A tyrosine, with an aromatic ring for packing and a hydroxyl for hydrogen bonding, stands out among the methionines and small alanines of this largely helical site. It belongs to the target, a DUF2059 domain-containing protein from Novosphingobium, of which the sequence below may represent one domain.

Target sequence: MQRTPGLLDTIVNAVSMKLDQVLTALIPSLESNAAASYAAKMSPAELQAAITFYSGPVGRKLVTATPSVVMGDDVRKILSSAELAEFAAFSQSSAGQKMGALRPQQTNDMRMAVNHALEAAEPQIDAAAKSAGQAYIRAHQPKNH

Starting minibinder sequence: MIIIEIIKDFFKIIKDILREAFKKIDEDPDDDNFEKEKREFYKEVSDEVSKDFGYLFEPRFIMRAGDIDRKQKK

All structures were predicted, and each binding outcome was computed from the modelled interface rather than measured. Changes were made to the 74-residue binder, and each variant was compared with the parent sequence, the best design up to that point.

## Variant 1: E58D

E58D, in helix 2, was predicted to impair binding. The glutamate had hydrogen-bonded to target Y38, packed against M99 and formed a salt bridge with R103. Aspartate keeps the charge but is shorter and may not have reached these partners, although the complex could not be modelled reliably.

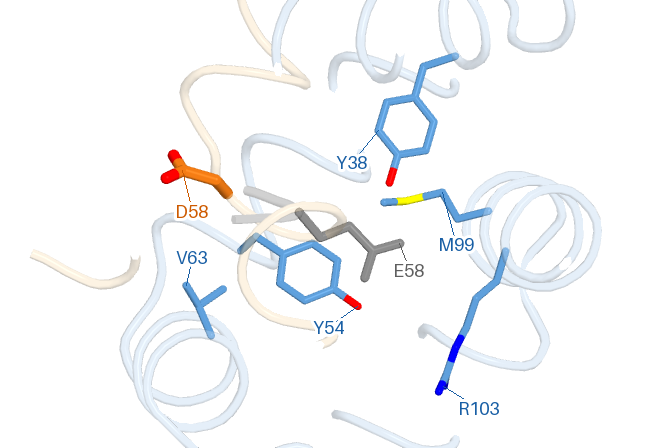
E58D with target Y38, M99 and R103, showing the old side chain in gray, the new in orange and target residues in blue. These views use one predicted model apiece and draw its polar contacts as dashes; the discussion ignores those that don't recur across predictions.

## Variant 2: Y42L

Y42L, in helix 2, was predicted to be neutral. Tyrosine had spanned target L118, E122 and I125, whereas leucine reached only L118, suggesting that the ring's wider coverage was dispensable. The parent sequence was retained.

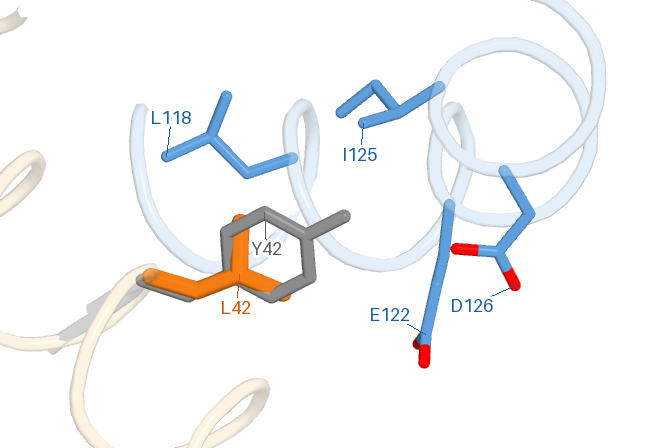
Y42L with target L118, E122 and I125.

## Variant 3: D52F

With D52F, in helix 2, computed binding went up sharply. The aspartate had no persistent partner, but phenylalanine lay against target T66 and P67. An aromatic ring pairs well with proline, and covering this patch probably explained the gain. D52F was carried forward.

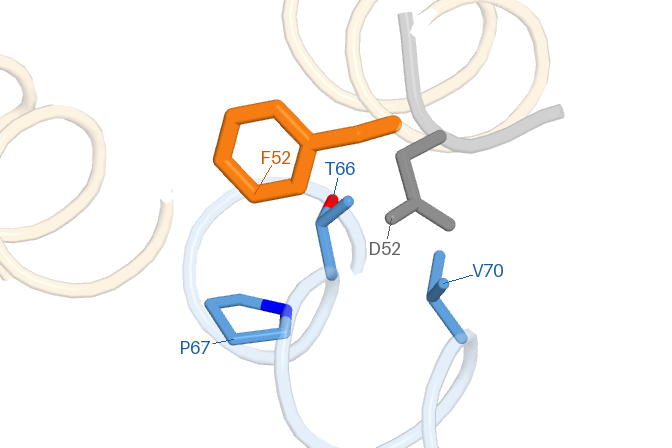
D52F with target T66, P67 and V70.

## Variant 4: A65P

A65P came out far behind in the prediction. This helix 2 alanine had nestled against target A35, Y38 and A39. Proline held none of these contacts, and binder E58 lost its hydrogen bond to target Y38. Lacking a backbone amide hydrogen, proline probably distorted the helix.

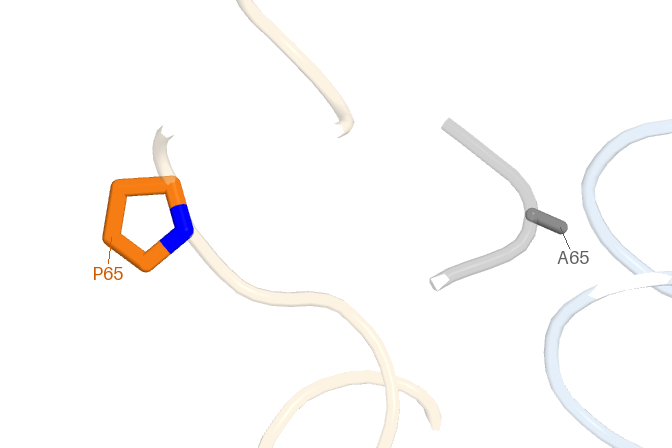
A65P, with the old binder superimposed on the new pose.

## Variant 5: R39K

R39K, in helix 2, was predicted to be deleterious. Arginine had formed a salt bridge with target E122, while lysine found no lasting partner. Positive charge alone was apparently insufficient, perhaps because arginine reaches farther and offers more hydrogen-bond donors.

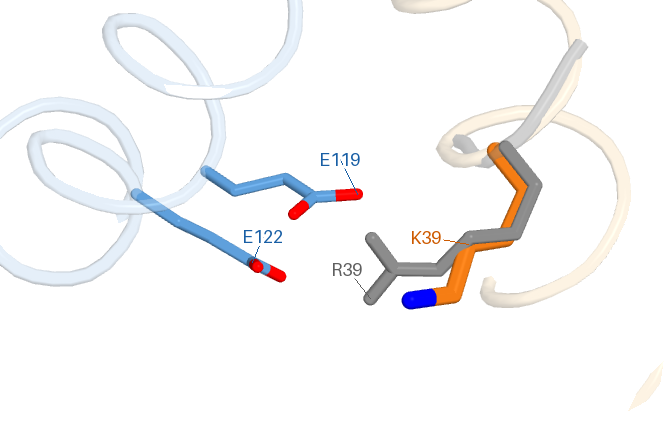
R39K with target E119 and E122.

## Variant 6: R19G and F53Q

Computed binding fell steeply with R19G in helix 1 and F53Q in helix 2. Glycine, which also tends to destabilize helices, gave up the salt bridge to target D9 and packing on V12. Position 53 left target I27 to hydrogen-bond with Q106 and touch T107 and M110. Either change could have caused the decline.

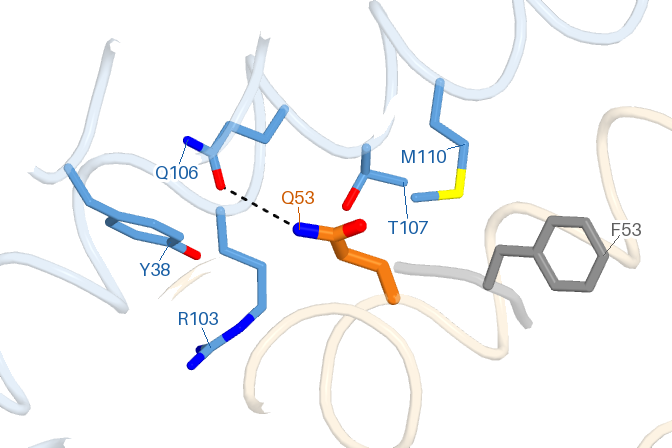
F53Q with target Q106, T107 and M110, the old binder superimposed on the new pose.

## Variant 7: F57L and K74S

F57L in helix 2, together with K74S at the C-terminus, was predicted to improve binding. Leucine preserved the nonpolar contact with target I27, and neither residue at position 74 engaged the target. Elsewhere, binder Y42, Y55 and I62 picked up target I125, R103 and M42, respectively, hinting at better seating. Both changes were kept, their contributions unresolved.

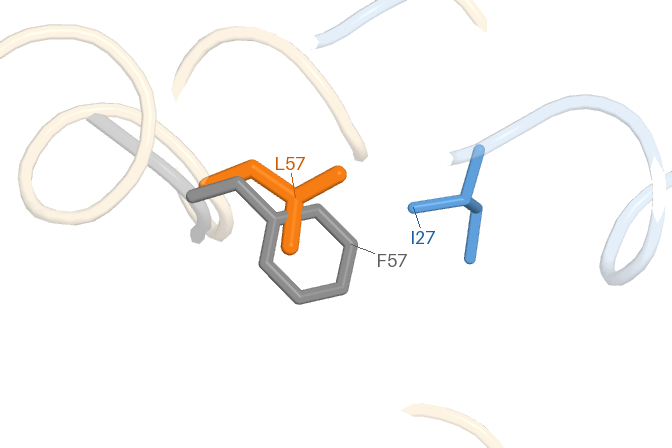
F57L with target I27.

## Variant 8: F11Y and L57R

F11Y in helix 1 and L57R in helix 2 were jointly predicted to be strongly deleterious. Position 11 stayed against target D20 but traded L23 for S16, while arginine lost the contact with I27. Both changes added polarity beside aliphatic target residues, a plausible cost that could not be apportioned.

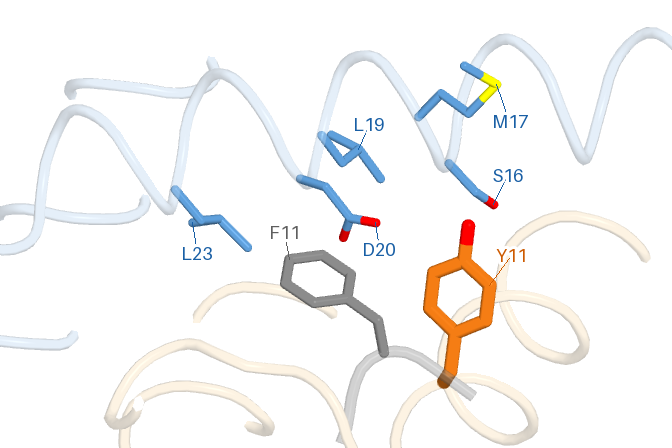
F11Y with target S16, D20 and L23.

## Variant 9: D47Y

D47Y, in helix 2, left computed binding essentially unchanged. Both aspartate and tyrosine merely grazed target R111, so the ring apparently found little surface to cover. The change was not adopted.

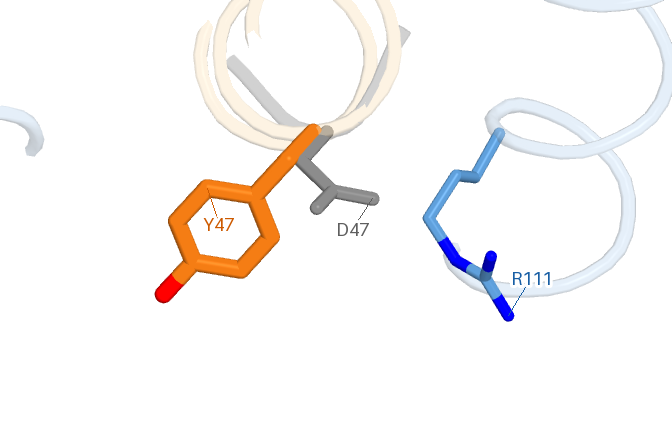
D47Y with target R111.

## Variant 10: R19Y and F61L

The variant combining R19Y in helix 1 with F61L in helix 2 came out behind in the prediction. Tyrosine kept target V12 and added L8, but replaced the D9 salt bridge with a hydrogen bond. The smaller leucine kept target E31, A34 and Y38 without reaching M110. Either loss may have mattered.

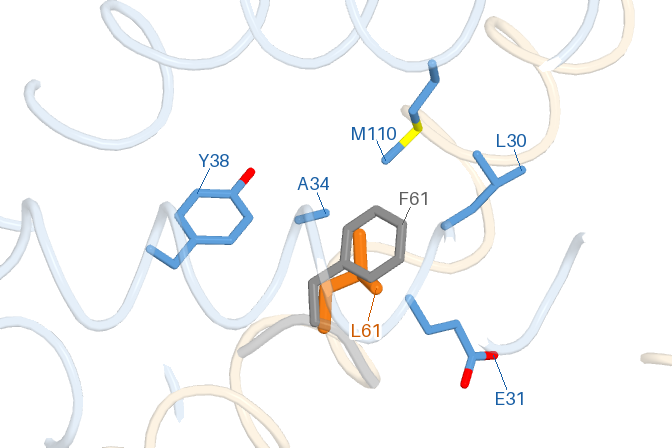
F61L with target E31, A34, Y38 and M110.

## Variant 11: F22I and L56I

Computed binding went down with F22I in helix 1 and L56I in helix 2. Phenylalanine had covered target L8, I11 and V12, whereas isoleucine touched only L8. Position 56 kept target T66 and added V63. Reduced coverage at position 22 was a plausible cause, but was not tested alone.

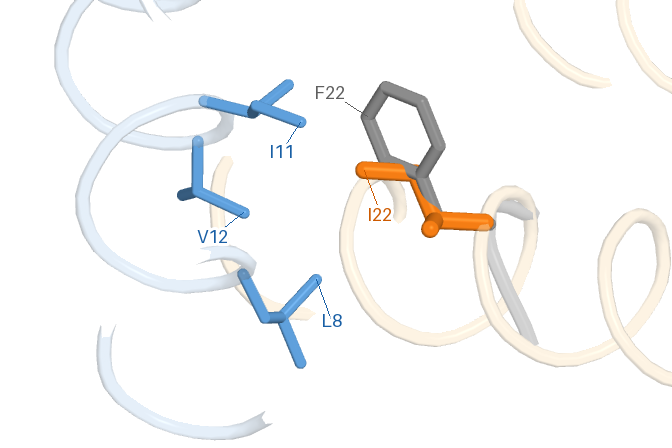
F22I with target L8, I11 and V12.

## Variant 12: F53A and F61Q

F53A and F61Q, both in helix 2, were together predicted to impair binding. Alanine gave up packing on target I27 and L30, only brushing L30 and M110. Glutamine stayed beside target E31, A34 and Y38 but lost M110. Removing both rings probably left this mostly nonpolar surface underfilled.

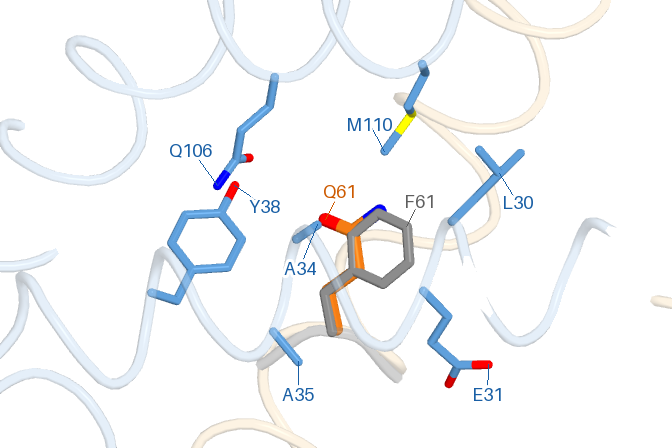
F61Q with target E31, A34, Y38 and M110.

## Variant 13: I14V and V49A

I14V in helix 1 and V49A in helix 2 were jointly predicted to be beneficial. Position 14 remained at the margin of target L19, and alanine kept V114 while releasing L23. Binder F10 now met target L23 and binder S50 met T107, although binder F53 left I27 and L30. Smaller side chains may have let the helices settle differently, but the contacts offered no clear explanation. Both changes entered the parent sequence.

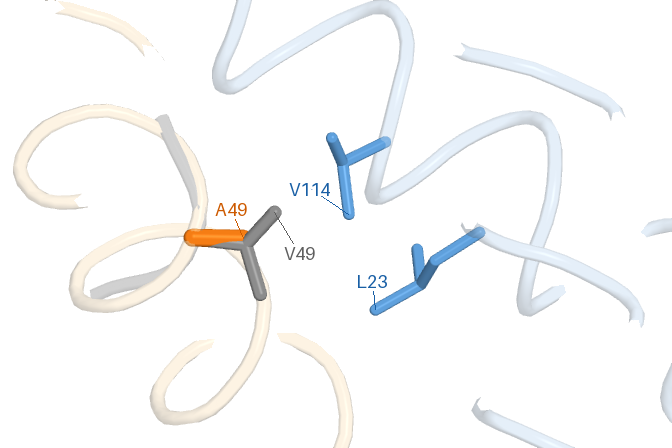
V49A with target L23 and V114.

## Variant 14: I6N and K71D

I6N in helix 1, paired with K71D in helix 2, lowered computed binding. Asparagine exchanged packing on target T64 and P67 for a hydrogen bond to the V63 backbone, and binder F52 lost target T66 and V70. Position 71 had no stable partner in either form. Lost nonpolar packing seemed the likelier cause, though the charge reversal could have contributed.

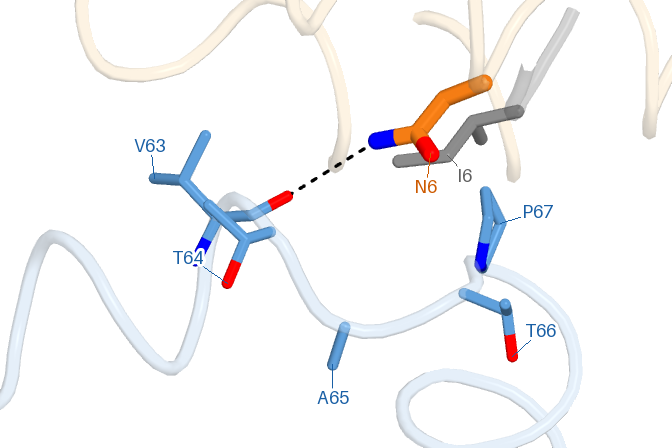
I6N with target V63, T64 and P67.

## Variant 15: S50G and M63A

The helix 2 pair S50G and M63A came out behind in the prediction. Serine had fitted against target T107, M110 and R111, which glycine only skimmed. Position 63 was peripheral to target I51 before and after. Lost packing or greater helix flexibility may have been responsible.

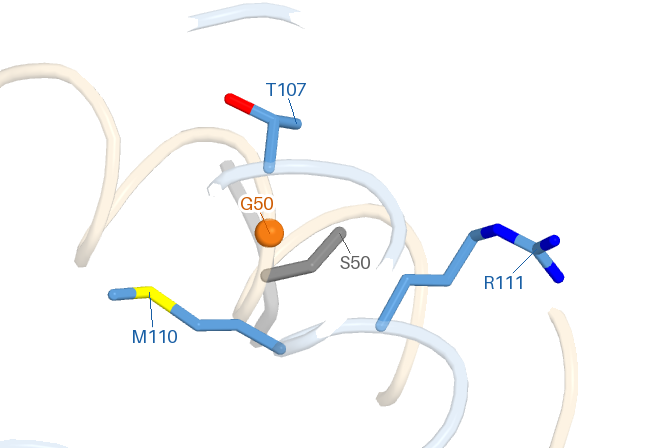
S50G with target T107, M110 and R111.

## Variant 16: R64V and G66R

R64V and G66R, both in helix 2, were predicted to be neutral in combination. Valine touched target E31 and A35 but forfeited the E31 salt bridge and a hydrogen bond to S32. Where glycine had made little contact, arginine hydrogen-bonded to target Q48 and packed against I51. Gain and loss may have cancelled, and neither change was kept.

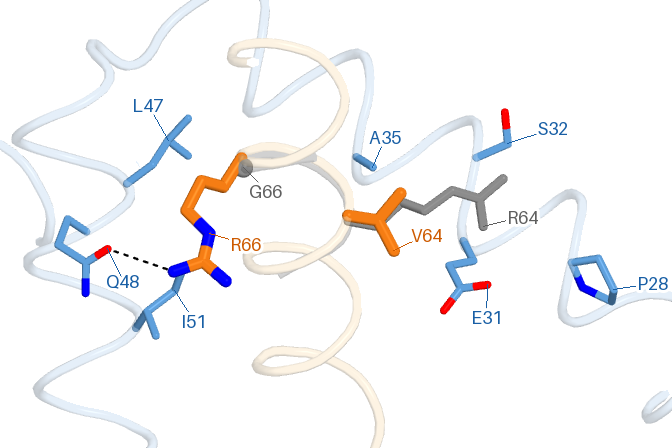
R64V and G66R with target E31, S32, A35, Q48 and I51.

## Variant 17: I62L

Computed binding held steady with I62L, in helix 2. Leucine retained target Y38, A50 and M99 while exchanging M42 and I51 for Y54. The pocket appeared to accept either aliphatic shape, and isoleucine stayed in the parent sequence.

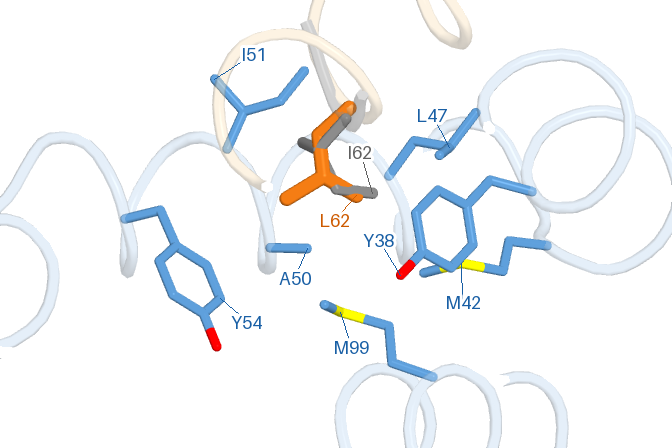
I62L with target Y38, M42, A50, I51, Y54 and M99.

## Variant 18: R39Y and S46D

R39Y and S46D, both in helix 2, were predicted to impair binding severely. Arginine had bridged target E119 and E122, and serine had fitted against R111, V114 and N115, hydrogen-bonding to the N115 backbone. The variant could not be placed on the target with confidence. Removing a positive charge and adding a negative one near these glutamates may have been unfavorable.

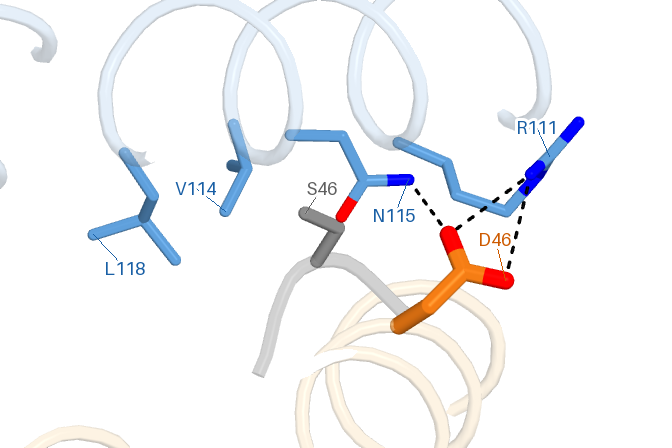
S46D with target R111, V114 and N115.

## Variant 19: K15M and F61L

With K15M in helix 1 and F61L in helix 2, computed binding dropped markedly. Methionine kept target S16 but lost V12 and the hydrogen bond to N13, which lysine's amino group could supply. Leucine again fell short of target M110. Since F61L was never tested alone, its share remained uncertain.

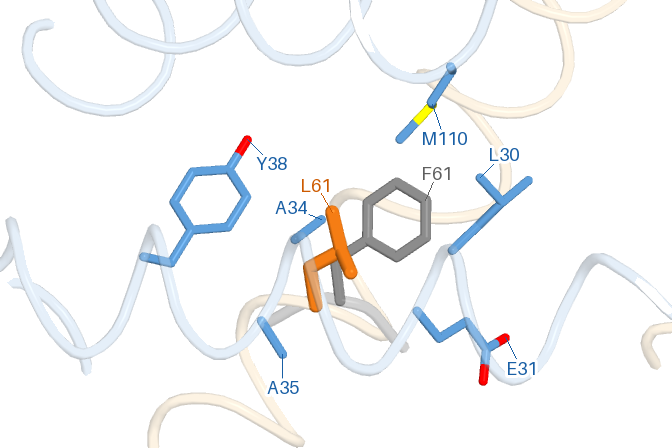
F61L with target E31, A34, Y38 and M110.

## Final design and target preferences

Variant 13 was the best design overall, combining I14V, V49A, D52F, F57L and K74S. Its interface was modelled confidently, and it came out far ahead of the starting design in the prediction.

Final sequence: MIIIEIIKDFFKIVKDILREAFKKIDEDPDDDNFEKEKREFYKEVSDEASKFFGYLLEPRFIMRAGDIDRKQKS

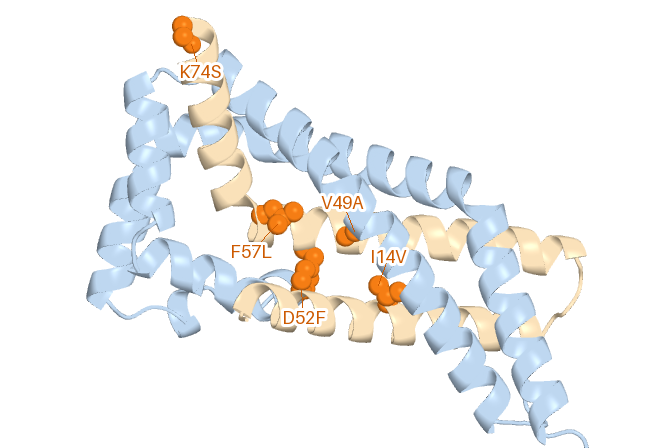
The final complex, with the target in pale blue, the binder in pale orange and side chains differing from the start as orange spheres.

The predictions favored broad nonpolar coverage, most clearly an aromatic ring at binder position 52 against target T66, P67 and V70. Around target Y38, they favored binder E58 reaching R103, alanine at 65, and isoleucine or leucine at 62. Paired changes gave weaker support for binder F61 against target M110, leucine at 57 against I27, and nonpolar side chains at binder positions 6, 11, 22 and 53.

Among polar contacts, the predictions favored binder R39 facing target E119 and E122 and, less certainly, binder R19 at target D9 and binder K15 at target N13. Small residues at binder positions 46, 49 and 50 appeared to suit the target helix from T107 to N115.

The predictions argued against proline at 65, aspartate at 58 and lysine at 39, even though the latter two preserve charge. More tentatively, they disfavored glycine at helical contacts and polar groups in place of nonpolar packing.